# Fitting an antibody to a MazG domain protein

Acidic and aromatic side chains make different demands on a binder. Carboxylates need polar partners when they are taken out of water, while aromatic rings favor close, nonpolar packing. This site on a MazG nucleotide pyrophosphohydrolase domain protein from Sphingomonas presented both, spread across helices and an adjoining loop.

Target sequence: MNRKEHLMITAAEEAMEVGHRISKALRFGLTEVQPGQPLTNAERIIDEFHDLFVMMEMLREEGHLPYTSFVPGIEKTDAKREKVNRLMDTISRREGTLDD

Starting antibody Fv: VH: QVQLVESGGGVVRPGRSLRLSCAASGFTFSDNNMNWVRQAPGKGLEWVAYIGVNPKFPYYRDSVKGRFTISRDDSKNTLYLQMNSLRTEDTAVYYCARLNVYYSSPSYIPIGMDVWGLGTTVTVSS VL: DIVMTQSPLSLSVTPGEPASISCRSSQSLLLFFGRNYLDWYLQKPGHSPQLLIYLGSRRASGVPDRFSGSGSGTEYTLKISRVEAEDVGVYYCMQRLDVPFTFGQGTKLEIK

Each effect on binding described here came from computed structures, with neither structures nor outcomes measured at the bench. Binder residues carry a VH or VL label, target residues carry none, and numbering runs sequentially along each chain rather than following an antibody scheme.

In the starting model, VH Y108 hydrogen-bonded to the target's E61 and E62, while VL R35 and VL Y37 engaged E57 and E61. Nonpolar residues of CDR-L1 covered F53, and both chains gathered around Y67. This design served as the first running best.

1. The first mutant combined F to V at VH position 57 with Y to K at VH position 108, and was predicted to bind far worse. VH F57 had rested against L65 and P66, while VH Y108 had packed on M58 alongside its hydrogen bonds. Lysine might seem a natural partner for glutamates, but no reliable bound arrangement emerged, and the damage could not be assigned to either substitution.

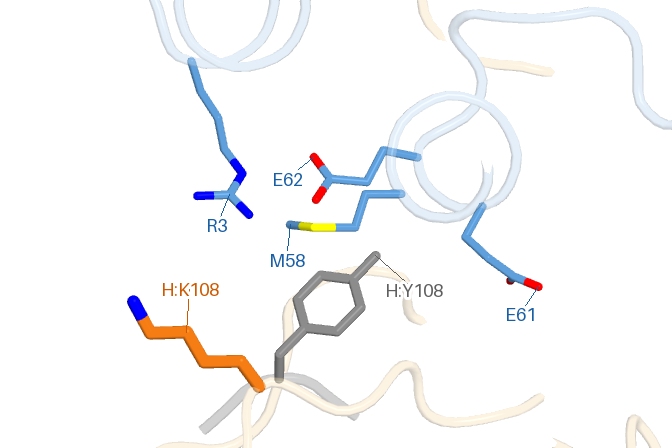
Y to K at VH position 108, with the old side chain in gray, the new one in orange, and target residues R3, M58, E61 and E62 in blue. Each close-up shows one of several predicted models, with close polar atoms joined by dashes; the text counts only contacts that most of the models share.

2. Substituting D to Q at VL position 98 left predicted binding about the same. In CDR-L3, the aspartate had touched T68 and S69 and hydrogen-bonded to the S69 backbone. Glutamine still packed and hydrogen-bonded at S69. Elsewhere, VL V99 gained a backbone hydrogen bond with Y67, while the bonds from VH Y108 to E62 and VL Y37 to E57 disappeared. The substitution was not kept.

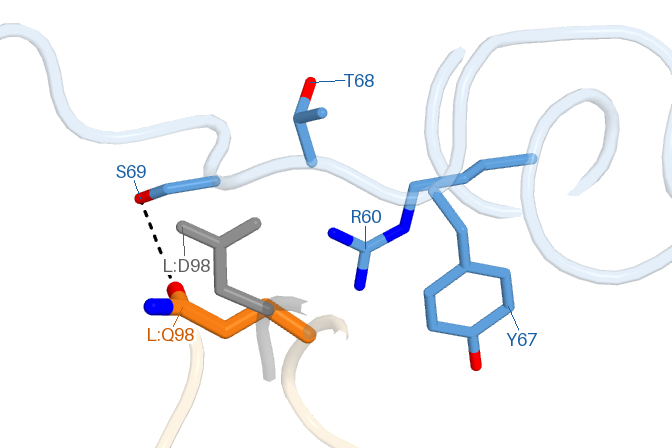
D to Q at VL position 98, beside target residues R60, Y67, T68 and S69.

3. With Y to W at VH position 108 and P to S at VH position 110, predicted binding was far weaker. Both original CDR-H3 residues had contacted E61, and the mutant could not be placed confidently on the target. Tryptophan is bulkier and lacks tyrosine's hydroxyl, while serine relaxes proline's backbone constraint, so either could have disturbed the loop.

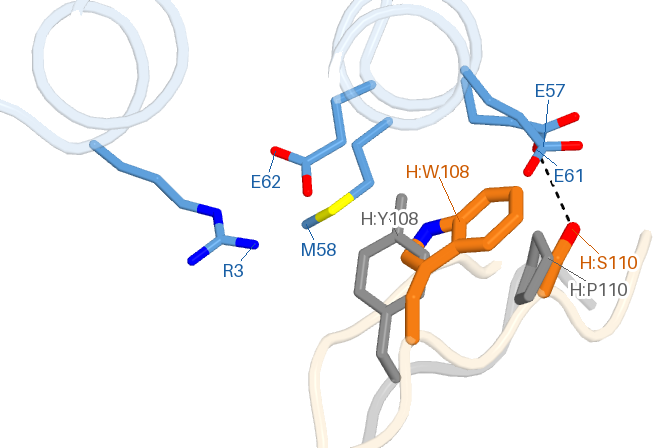
Y to W at VH position 108 and P to S at VH position 110, with target residues R3, E57, M58, E61 and E62.

4. The mutant with D to T at VL position 98 was predicted to bind about as well as the running best. Threonine preserved the packing and backbone hydrogen bond at S69 but gave up T68. Together with the glutamine result, this suggested that a negative charge was unnecessary here. The aspartate stayed.

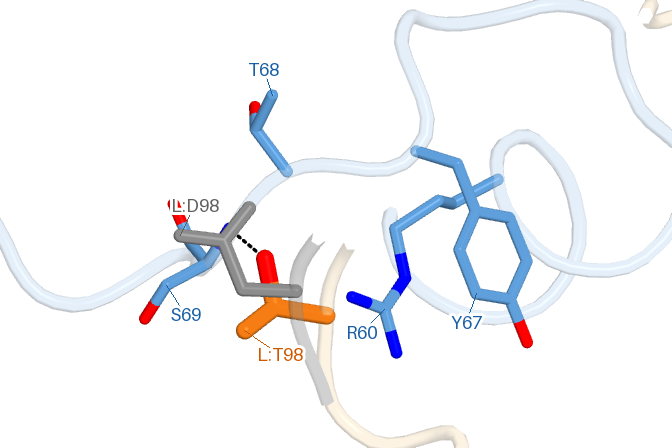
D to T at VL position 98, near target residues R60, Y67, T68 and S69.

5. Changing R to Y at VL position 35 made little difference to predicted binding. Salt bridges to E57 and E61 gave way to packing against E57. VL L31 and VL L97 picked up S69, while VH Y59 lost T68, VH P110 lost E61, and VL Y37 lost its hydrogen bond to E61. The salt bridges appeared dispensable, but the starting design remained the running best.

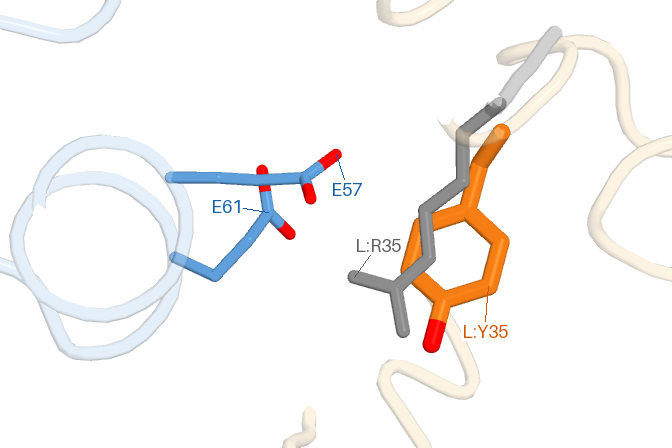
R to Y at VL position 35, with target residues E57 and E61.

6. Pairing L to W at VH position 99 with R to K at VL position 35 made predicted binding much weaker. The leucine had packed against Y67, and the arginine had bridged to E57 and E61. Tryptophan may have crowded the interface, or lysine may have fitted poorly despite retaining the charge. With no dependable model of the complex, the cause remained open.

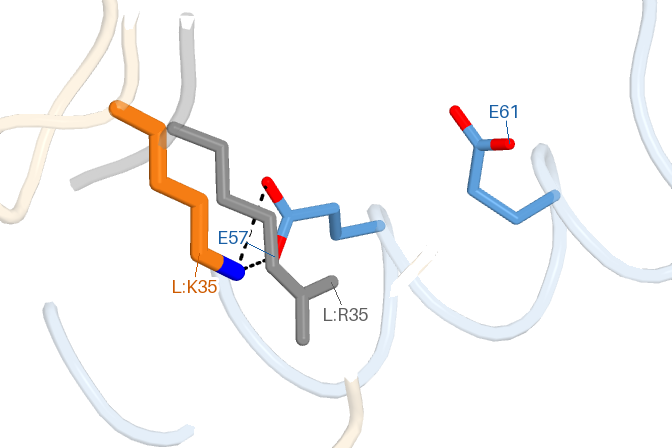
R to K at VL position 35, with target residues E57 and E61.

7. A mutant carrying only R to H at VL position 35 was predicted to bind far worse. Histidine is shorter than arginine and usually neutral, making it a poor replacement in the salt bridges to E57 and E61. Yet tyrosine had lost those bridges without penalty, so their removal was not a sufficient explanation. No trustworthy bound structure was available to suggest another.

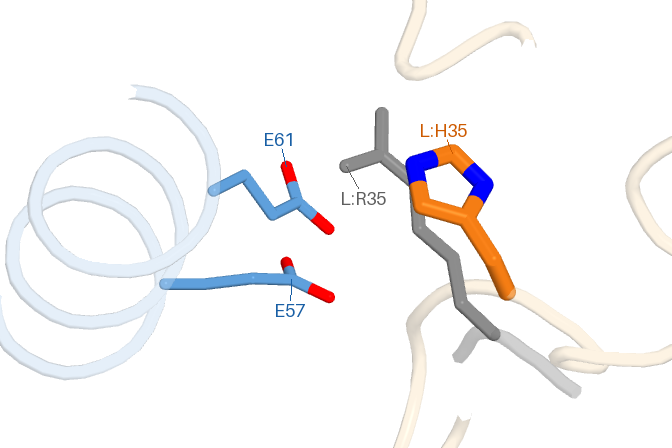
R to H at VL position 35, with target residues E57 and E61.

8. After N to D at VH position 54, predicted binding was stronger. The CDR-H2 asparagine had only grazed G63. Aspartate packed against K4 and formed a salt bridge with it, and its backbone hydrogen-bonded to G63 and H64. VH V53 also gained a backbone bond with G63 and joined VH P55 against H64, although VH L99 lost Y67. The new charge pair plausibly anchored the loop where its backbone could meet the target's. This mutant became the running best.

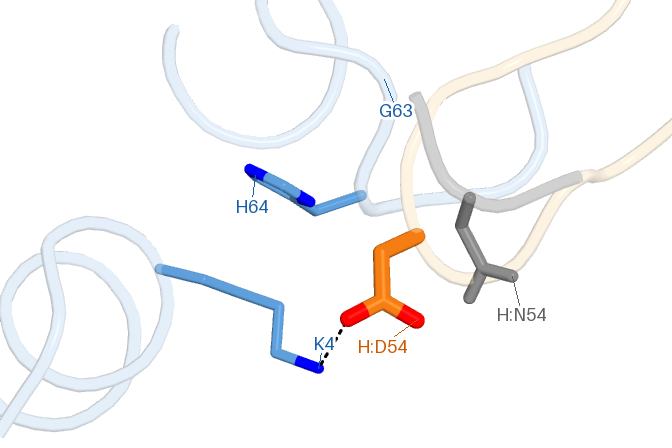
N to D at VH position 54, beside target residues K4, G63 and H64.

9. Predicted binding was essentially unchanged by F to I at VL position 32. In the running best, the phenylalanine lay against F49 and F53, whereas isoleucine reached only F53. A smaller hydrophobic side chain seemed adequate on this aromatic patch, but it was not carried forward.

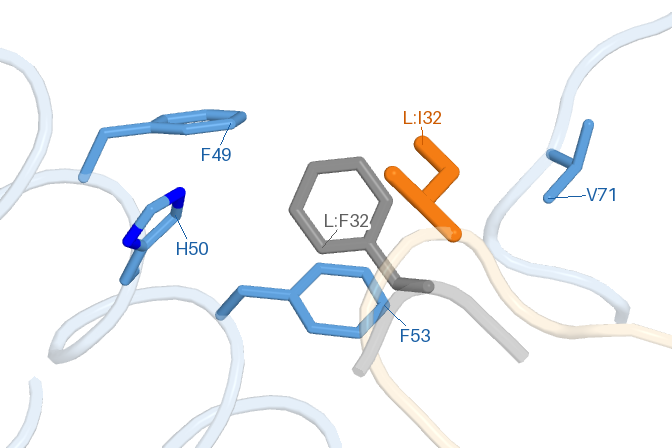
F to I at VL position 32, with target residues F49, H50, F53 and V71.

10. With F to E at VH position 57, predicted binding stayed about level. The ring had covered L65 and P66, while glutamate found no lasting partner. VH P55 lost H64 and VH Y59 lost Y67 and T68, but VH L99 regained Y67. The contacts did not explain why these losses cost so little. The phenylalanine was retained.

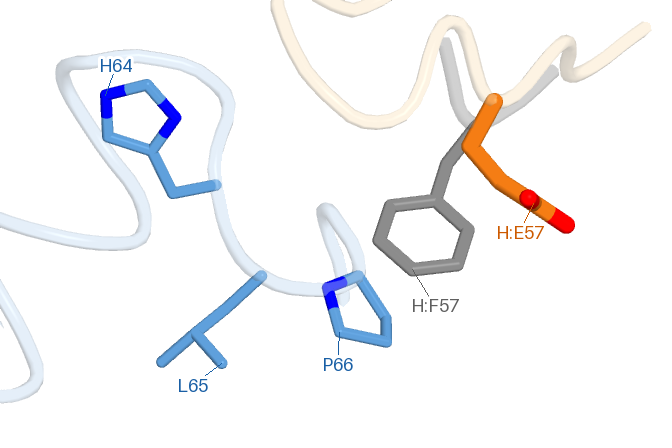
F to E at VH position 57, near target residues H64, L65 and P66.

11. Substituting L to E at VH position 99 gave far weaker predicted binding. The leucine had no persistent target contact in the running best, yet its replacement left the binding arrangement uncertain. A carboxylate near E61 may have been repelled or poorly hydrated, or it may have unsettled CDR-H3.

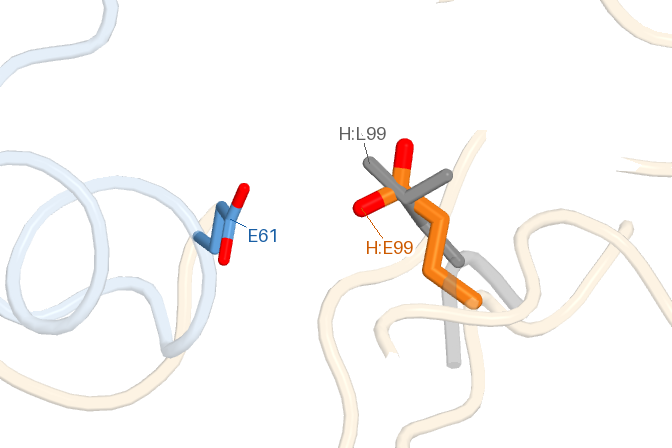
L to E at VH position 99, with target residue E61.

12. The mutant combining F to I at VL position 32 and F to N at VL position 33 was predicted to bind much like the running best. This time isoleucine maintained contact with both F49 and F53. At VL position 33, asparagine kept F53 and traded H50 for packing and a hydrogen bond with E57. The patch apparently tolerated losing both rings, though neither substitution was adopted.

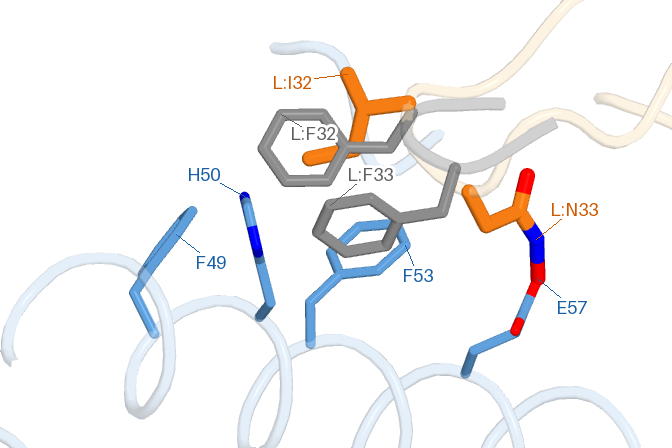
F to I at VL position 32 and F to N at VL position 33, with target residues F49, H50, F53 and E57.

13. With F to S at VL position 33, the antibody was predicted to bind better. Serine gave up H50, stayed against F53 and hydrogen-bonded to E57, while VH Y59 lost T68. A small hydroxyl group may have suited this boundary between aromatic and acidic surfaces. Asparagine had also bonded to E57 in mutant 12 without a gain, so size or geometry probably mattered too. The serine joined VH D54 in the running best.

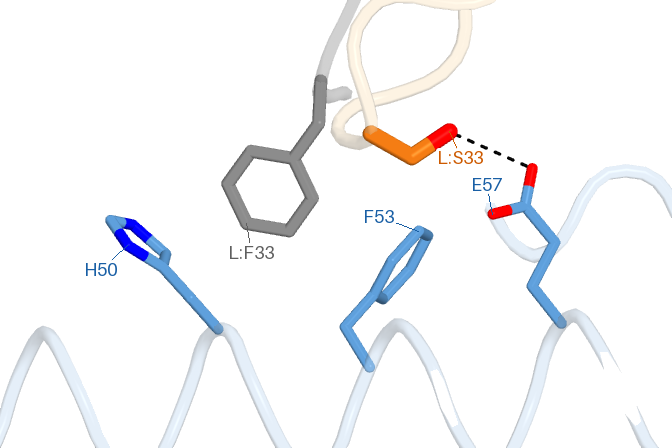
F to S at VL position 33, beside target residues H50, F53 and E57.

14. Combining G to T at VH position 52 with Y to F at VH position 108 led to weaker predicted binding. Threonine pressed against G63, which glycine had scarcely reached. Phenylalanine packed on M58, E61 and E62 but lacked the hydroxyl that had bonded to the glutamates. That loss was a plausible cause, although replacing glycine could also have strained CDR-H2.

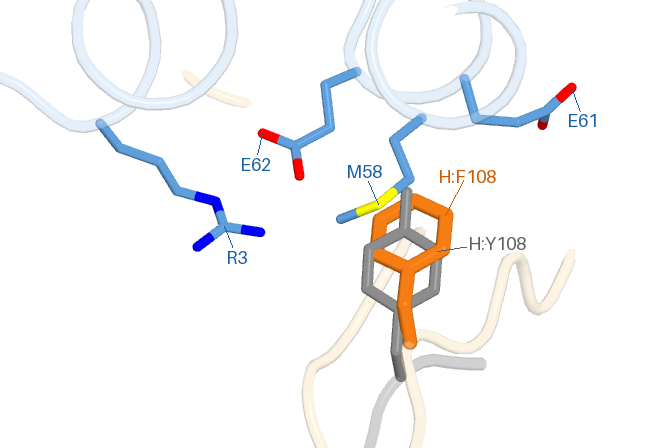
Y to F at VH position 108, with target residues R3, M58, E61 and E62.

15. Made in the current running best, R to Y at VL position 35 again left predicted binding about the same. The salt bridges to E57 and E61 vanished, tyrosine merely brushed E57, and VL Y37 lost its hydrogen bond to E61. No new contact accounted for this tolerance, and the running best did not change.

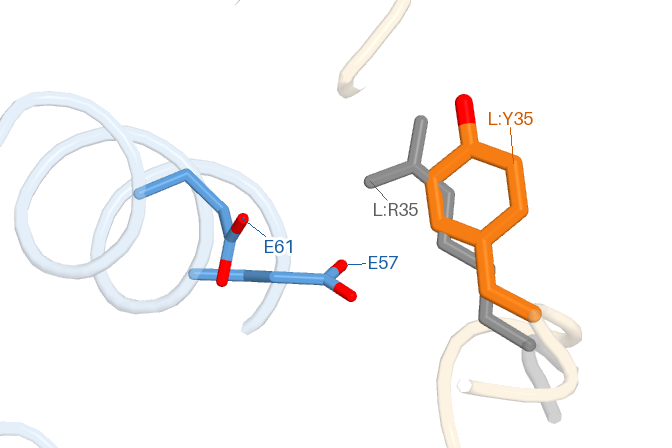
R to Y at VL position 35, near target residues E57 and E61.

16. When L to M at VL position 31 accompanied R to Y at VL position 35, predicted binding was stronger. Methionine kept leucine's contacts with F53 and F70 and exchanged E57 for S69. The tyrosine behaved as in mutant 15, with the same polar contacts lost. Since tyrosine alone had been neutral, the gain pointed to methionine, whose flexible chain may have fitted the rings better. Methionine was never tested alone, so it may have needed the tyrosine. Both were kept.

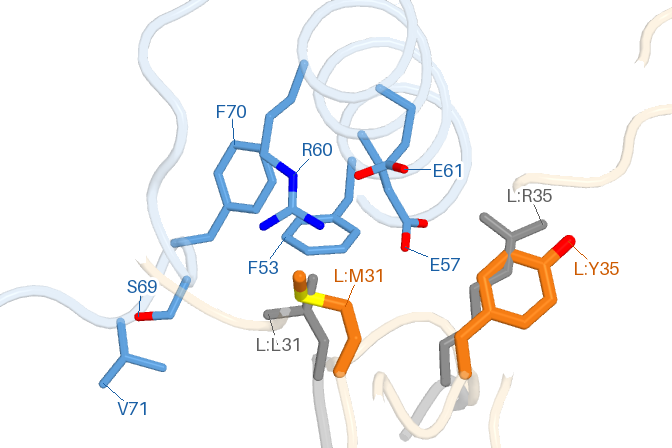
L to M at VL position 31 and R to Y at VL position 35, with target residues including F53, E57, E61, S69 and F70.

Mutant 16 was the overall best, carrying N to D at VH position 54, L to M at VL position 31, F to S at VL position 33 and R to Y at VL position 35. It was predicted to bind far better than the starting design, and its interface was modelled with confidence.

Final sequence: VH: QVQLVESGGGVVRPGRSLRLSCAASGFTFSDNNMNWVRQAPGKGLEWVAYIGVDPKFPYYRDSVKGRFTISRDDSKNTLYLQMNSLRTEDTAVYYCARLNVYYSSPSYIPIGMDVWGLGTTVTVSS VL: DIVMTQSPLSLSVTPGEPASISCRSSQSLLMFSGYNYLDWYLQKPGHSPQLLIYLGSRRASGVPDRFSGSGSGTEYTLKISRVEAEDVGVYYCMQRLDVPFTFGQGTKLEIK

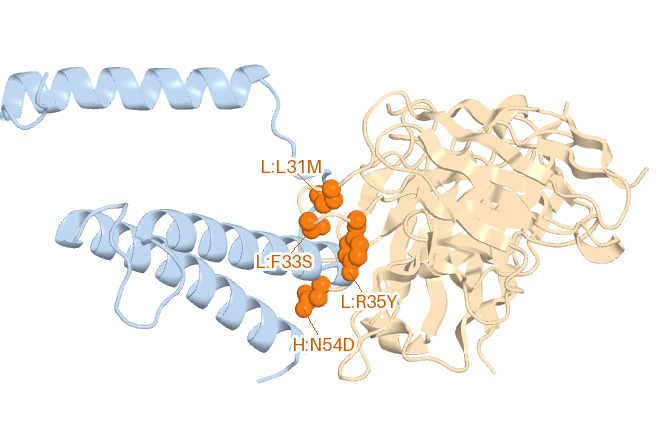
The whole final complex, with the target in pale blue, the binder in pale orange, and side chains that differ from the start as orange spheres.

## What this target wanted from a binder

The predictions favored aspartate at VH position 54 to pair with K4, alongside backbone hydrogen bonds from CDR-H2 to G63 and H64. Over the aromatic patch, they favored methionine at VL position 31, at least together with VL Y35, and accepted either phenylalanine or isoleucine at VL position 32. Where that patch met E57, they preferred a small hydrogen-bond donor, serine, at VL position 33.

In the final model, VH Y50, VH Y59, VH L99, VL V99 and VL F101 surrounded Y67 with aromatic and aliphatic side chains. VH Y108, VL Y37 and VL R96 supplied polar partners for E62, E57 and E61, respectively. VL position 98 accepted each polar side chain tried, all of which hydrogen-bonded to S69.

The predictions argued against glutamate at VH position 99 and histidine at VL position 35. They also supported keeping VH Y108, though less conclusively: every mutant that replaced it was predicted to bind worse, but each carried a second substitution.